A binder to this site on a Cupin 2 conserved barrel domain-containing protein faces mixed chemistry. Greasy and aromatic side chains lie among lysines, glutamates and flexible loops, so covering the nonpolar patches also means accommodating their charged neighbours. All structures and binding effects here are computed predictions, not measurements.

The target sequence is: MKVYNIKEMIGGWYIGNFEPSVYKTETFEVSLKNHPKGEVWPKHYHKEATEINLIVKGEMNLNNISLKAGDIFIIDKMEVVDPDFLEDCLIVCVKVPSVLGDKYIVSR

The starting binder, a nanobody and the current lead, is: QVQLQESGGGLVQAGGSLRLSCAASGSTFDLNSMGWYRQAPGKQREFVAISEREGINYAGSVKGRFTISRDNAKNTVYLQMNSLEPEDTAVYYCNVNEVLRTYWGQGTQVTVSA

Predicted complex (target, then binder):
Amino acid sequence: MKVYNIKEMIGGWYIGNFEPSVYKTETFEVSLKNHPKGEVWPKHYHKEATEINLIVKGEMNLNNISLKAGDIFIIDKMEVVDPDFLEDCLIVCVKVPSVLGDKYIVSR
Amino acid sequence: QVQLQESGGGLVQAGGSLRLSCAASGSTFDLNSMGWYRQAPGKQREFVAISEREGINYAGSVKGRFTISRDNAKNTVYLQMNSLEPEDTAVYYCNVNEVLRTYWGQGTQVTVSA
């Protein structure tokens, strides 16, 4: 048995095609993300990866859809997302496959 | 435990510049998301800027005028604020966003006079 801590990982990413990683693979990547209330990201999409998210804690709006703890949502390839964190959110994020540099910003 | 200390606030004329600093202690700076928020009187705290692994991001109202940067050797994040406007007047807070907890500083006042 090998034991690690999420604090040793960069940006909460602990599985995937990068370093550090507790399991290096190109097939998928996994992170635990903490998004404080009011955090804003520009509109973005992925060309290669499907993104699958489980909300562990918190409430958010995504493209005018209300999401809360226990919800699982899938963001398909090329799907544009615009998240709005209504309270602090803790999210497990899985991307299939693990591709570096696959985030594209929509706004200029 | 992470402790945060903001500095660099003050009074400045419109069109001027200020550089805010936030020194972090007690955490691994390189592994954390760091950001800036602000709160004007009678308004809710709003997002200004964030620096993390996936990149750097700004609120639309400050994009092109404000720049976030980091000095890992000093465990410090900066906010360079250029072309300041009276609407930028607020208490500015830095945060460190660890995976399981977010830490906030006490804030520094920025006042922009016409």

Residues are numbered sequentially along each chain, not by an antibody scheme.

The first variant is R53T, in the binder's CDR2, where arginine lies against target I10 and W13. The swap is expected to hurt. No reliable binding pose emerges, perhaps because threonine is too short to reach those residues.

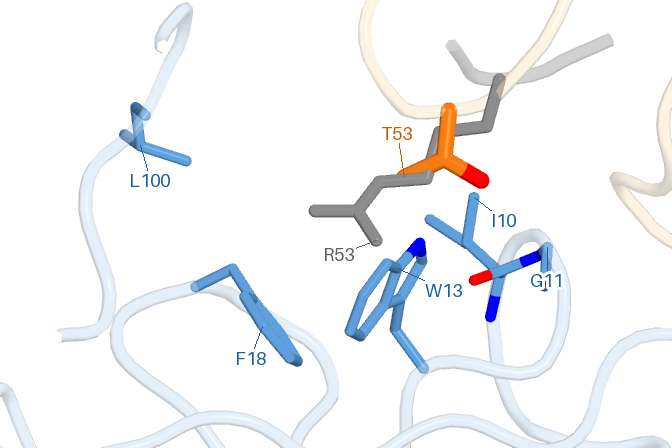
R53T near target I10 and W13, with the old side chain gray, the new one orange and target residues blue. Here and below, any dashes link polar atoms that lie close in one sampled model; the text follows the consensus of the predictions, so the two can differ.

V99Q changes a CDR3 valine that rests on target I6 and L32. This is expected to hurt, and the model cannot place the binder with confidence. A polar amide probably suits that greasy patch poorly.

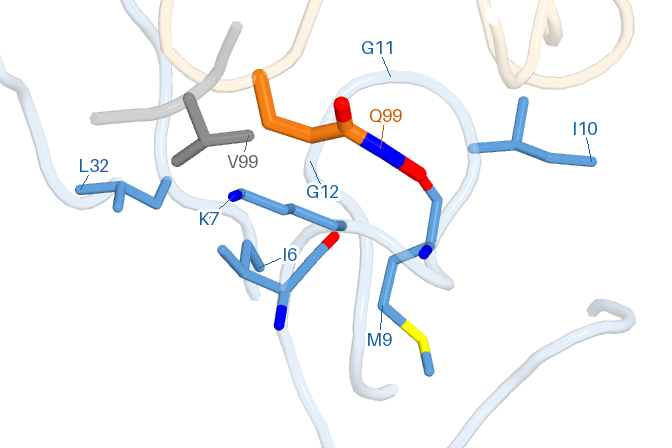
V99Q with target I6, I10 and L32.

E54G removes a CDR2 glutamate that only grazes target W13 and K103. Predicted binding is essentially unchanged. Glycine makes no lasting contact, and there was apparently little to lose.

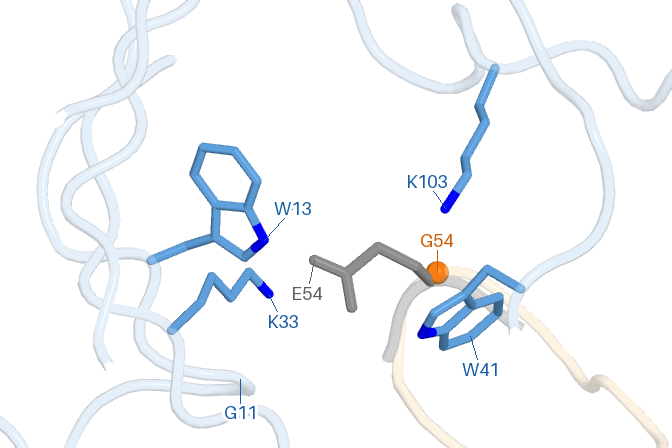
E54G with target W13 and K103.

E54Q replaces the same loosely engaged glutamate with its neutral amide. The expected effect is neutral. Glutamine finds no stable partner, and binder R53 slips off target W13 at no evident cost. The current lead seems not to depend on this charge.

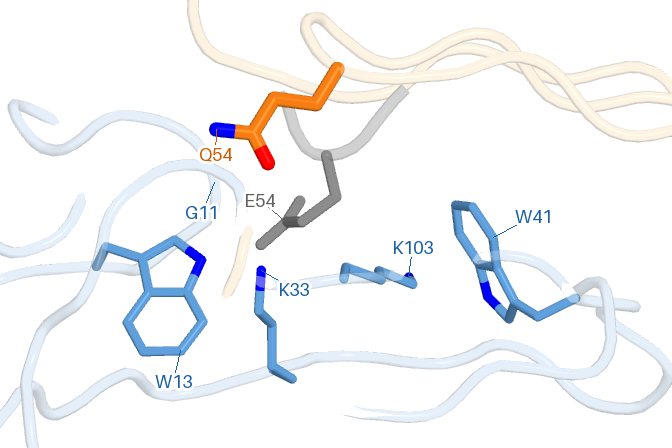
E54Q with target W13 and K103.

V99G strips away the binder side chain that meets target I6 and L32. It is expected to hurt, leaving the pose uncertain. Together with V99Q, this suggests that the position needs nonpolar bulk.

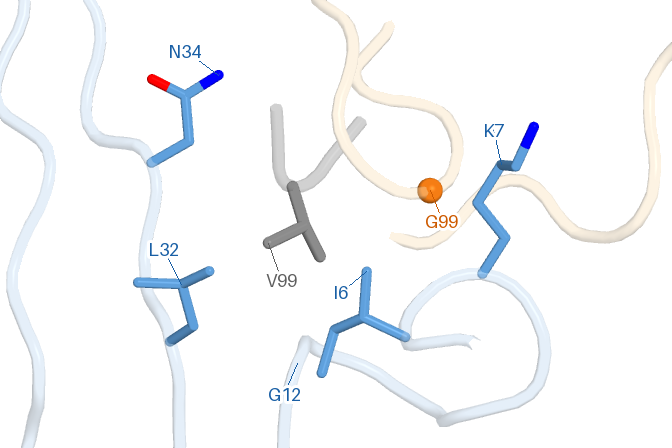
V99G laid onto the earlier design's pose, with target I6 and L32.

N97H+V99L+T102V reworks CDR3. Binder N97 and T102 both hydrogen-bond to target N34, T102 also touches target P36, and V99 covers target I6 and L32. The combination is expected to hurt. No dependable pose remains, so lost hydrogen bonds cannot be distinguished from a poor fit.

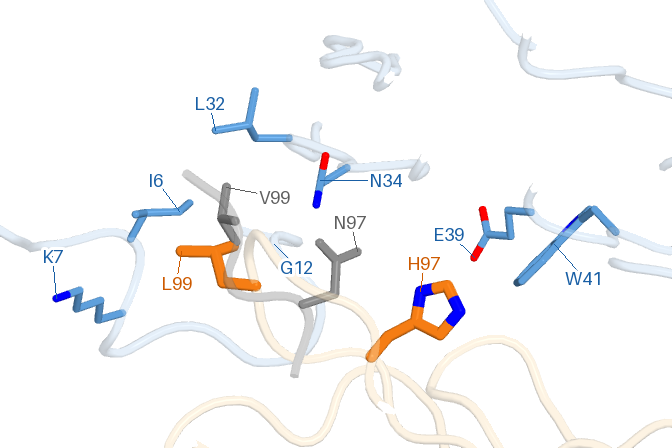
V99L and N97H with target I6, L32 and N34.

In L31K+M34V+N57Y, the outgoing CDR1 leucine touches target E8 and I10, the CDR1 methionine has no regular partner, and the CDR2 asparagine touches target P42. The set is expected to help and becomes the current lead. Binder K31 lies along target E8 and hydrogen-bonds to its backbone, while its own backbone bonds to that of target G11. Binder Y57 settles against target W41 and I105, and V34 stays out of contact. The new hydrogen bonds and the broad aromatic ring are both plausible contributors, but no swap is isolated.

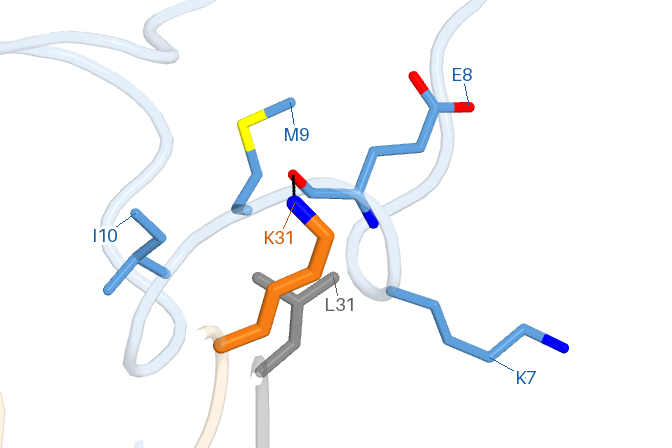
L31K with target E8 and I10.

K31S+R53S+Y57S shortens the binder's lysine at target E8, its tyrosine at target W41 and I105, and its arginine, which now spans target I10, W13 and L100 and forms a salt bridge with E29. This is expected to hurt badly. The binder has no convincing placement, probably because serines cannot replace so much contact surface.

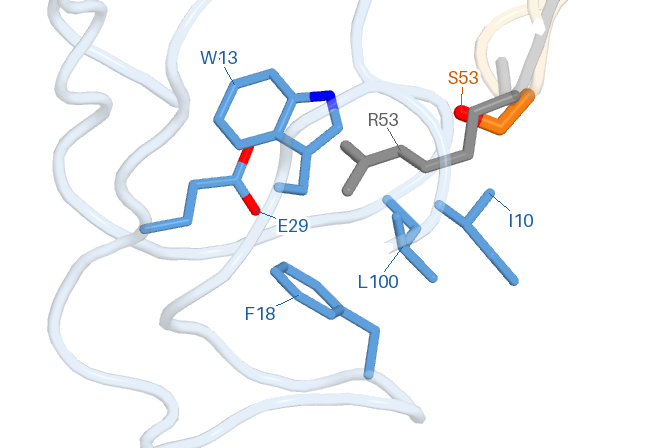
R53S laid onto the earlier design's pose, with target I10, W13, E29 and L100.

T28V alters a CDR1 threonine with no persistent target contact. No appreciable change in binding is expected. Valine is equally disengaged. Elsewhere, binder L100 gains contact with target I6 while binder T102 leaves target P36, shifts that may offset each other.

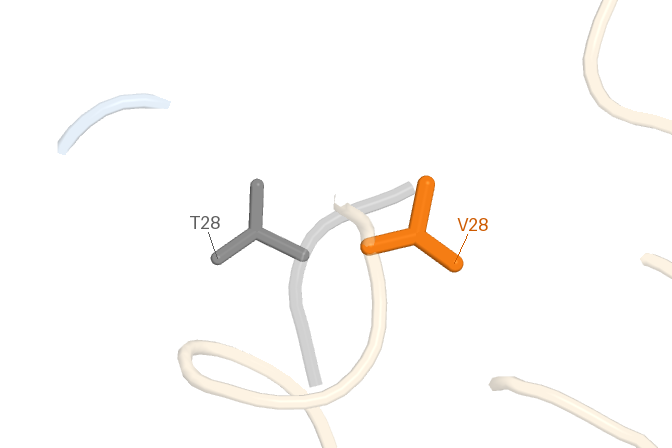
T28V, with no target residue close enough to draw.

Next comes K31F+R53H+L100N, replacing the binder's lysine at target E8, its arginine at target I10, W13 and E29, and a CDR3 leucine that brushes target N34. Together they are expected to hurt greatly, and the pose is unresolved. Histidine lacks arginine's reach and dependable charge, though either of the other swaps could contribute.

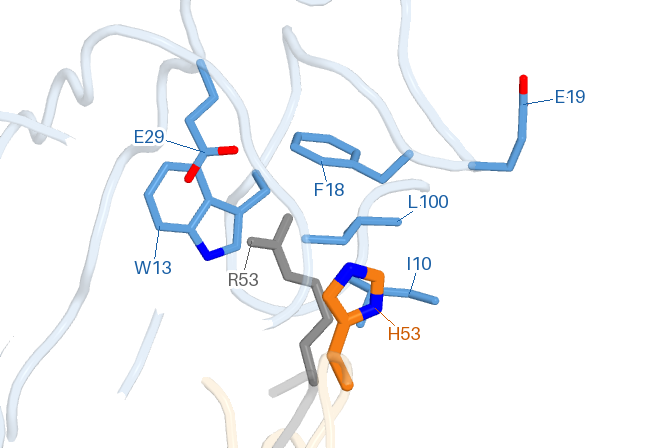
R53H with target I10, W13, E29 and L100.

E52D shortens a CDR2 glutamate that leans on target W41 and pairs with target K103. The prediction stays about level. Aspartate keeps the W41 contact, and binder E54 takes over the salt bridge, which may explain the tolerance.

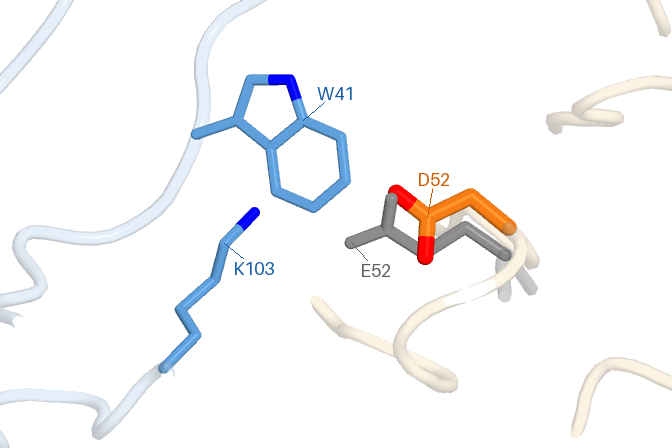
E52D with target W41 and K103.

K31G+L100T+T102Y changes the binder's lysine at target E8, its leucine skimming target N34, and its threonine at target N34 and P36. The variant is expected to hurt. With no trustworthy pose, the lost lysine packing and the bulky tyrosine are only possible causes.

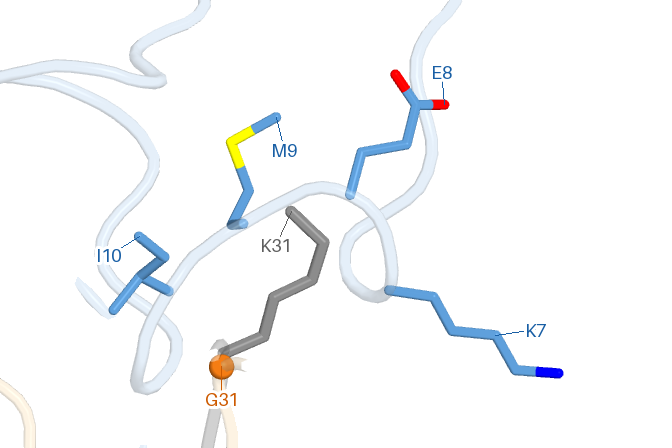
K31G with target E8 and I10.

T102I acts alone on that CDR3 threonine, which hydrogen-bonds to target N34 and touches P36. It is expected to help greatly and becomes the current lead. Isoleucine packs against both residues. Binder N97 and E98 each give up a hydrogen bond to target N34, but the backbone of binder V99 gains one. Binder L100 meets target I6, binder E54 pairs with target K103, and binder R53 leaves target L100. A larger nonpolar side chain beside the proline ring, along with this resettling, seems worth more than the hydroxyl.

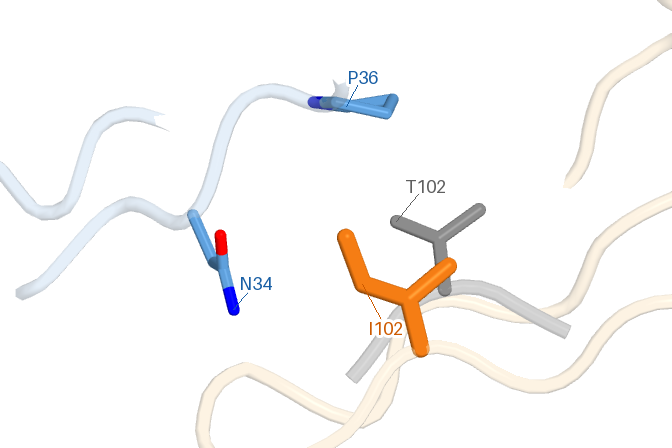
T102I with target N34 and P36.

I102L replaces the binder's isoleucine on target N34 and P36 with its isomer. Binding is expected to stay about the same, so isoleucine is kept. Leucine holds both contacts and reaches target D88, while binder Y57 loses touch with target K103. Nonpolar bulk appears to matter more than the branching pattern.

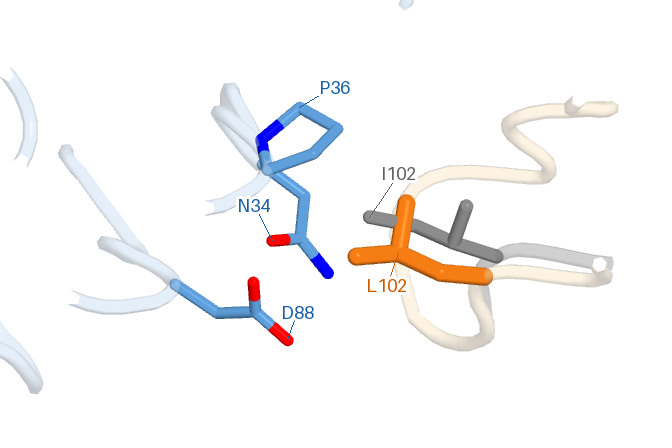
I102L with target N34, P36 and D88.

N97Y swaps the CDR3 asparagine that hydrogen-bonds to the backbone of target N34. This is expected to hurt severely. Tyrosine lies against target P36 instead, and the bond is gone. A short polar side chain probably fits this strand in a way that a large ring cannot.

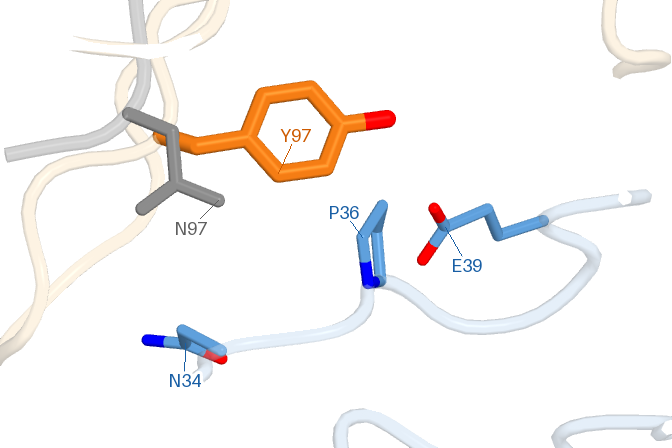
N97Y with target N34, P36 and E39.

K31R+N97Q+I102Q replaces the binder's lysine on target E8 and I10, its asparagine bonded to the target N34 backbone, and its isoleucine on target N34 and P36. The trio is expected to hurt substantially. Yet hydrogen bonds abound: binder R31 bonds to the target E8 backbone, binder Q97 turns to target E39 and touches P36, and binder Q102 bonds to target N34. They may fail to repay the loss of the asparagine's bond and the isoleucine's greasy surface, but the effects cannot be separated.

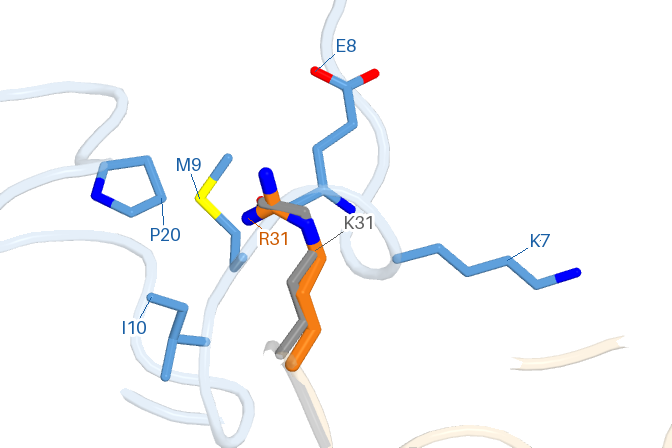
K31R with target E8 and I10.

S33D changes a CDR1 serine that has no consistent target partner. The swap is expected to help, and the variant becomes the current lead. The new aspartate forms a salt bridge with target K33, the likely source of the gain. Binder R53 also regains target L100, though it now sits near the like charge of target K95.

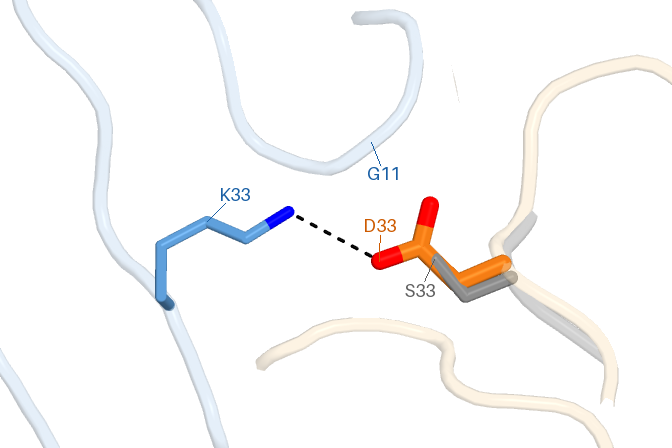
S33D with target G11 and K33.

L100N changes only the binder's CDR3 leucine, which rests on target I6. It is expected to hurt. Asparagine leaves I6 and merely skims target K7 and N34, apparently giving up nonpolar contact for little return.

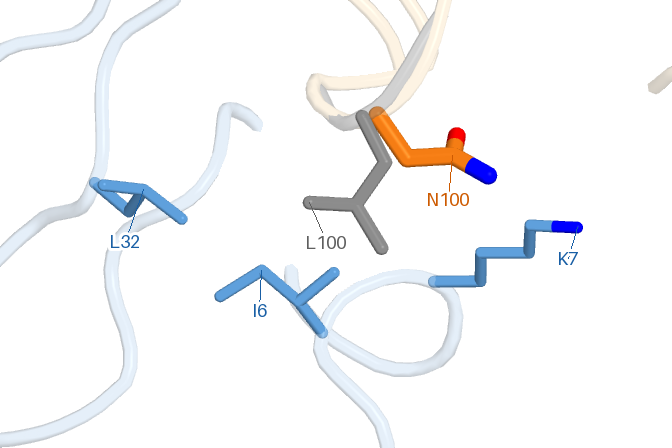
L100N with target I6, K7 and L32.

The best design overall carries L31K+S33D+M34V+N57Y+T102I. It is predicted to bind far better than the start, with moderate confidence in the modelled interface.

Its sequence is: QVQLQESGGGLVQAGGSLRLSCAASGSTFDKNDVGWYRQAPGKQREFVAISEREGIYYAGSVKGRFTISRDNAKNTVYLQMNSLEPEDTAVYYCNVNEVLRIYWGQGTQVTVSA

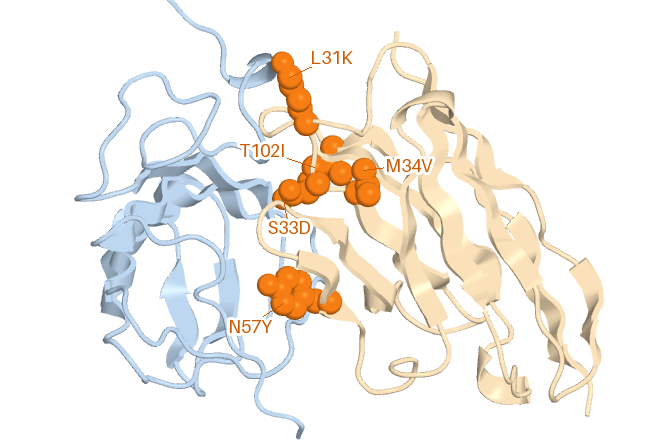
The final complex, target pale blue and binder pale orange, with side chains that differ from the start as orange spheres.

The predictions favor a nonpolar CDR3 with a precise polar anchor. That means binder V99 on target I6 and L32, binder L100 on target I6, isoleucine or leucine at binder position 102 against target N34 and P36, and binder N97 bonded to the target N34 backbone.

In the other loops, they favor an aspartate at binder position 33 facing target K33, and a long arginine at binder position 53 that covers target I10, W13, F18 and L100 while pairing with E29. Binder K31 beside target E8 and binder Y57 on target W41 and I105 are supported only as part of a group. Binder positions 28, 52 and 54 tolerate the swaps tried, although E54 pairs with target K95 and K103 in the final model.

The predictions argue against shortening binder R53, stripping the side chain from binder V99, putting polar amides at binder positions 99 or 100, placing a large ring at binder position 97, and assuming that extra hydrogen bonds will make up for lost nonpolar packing.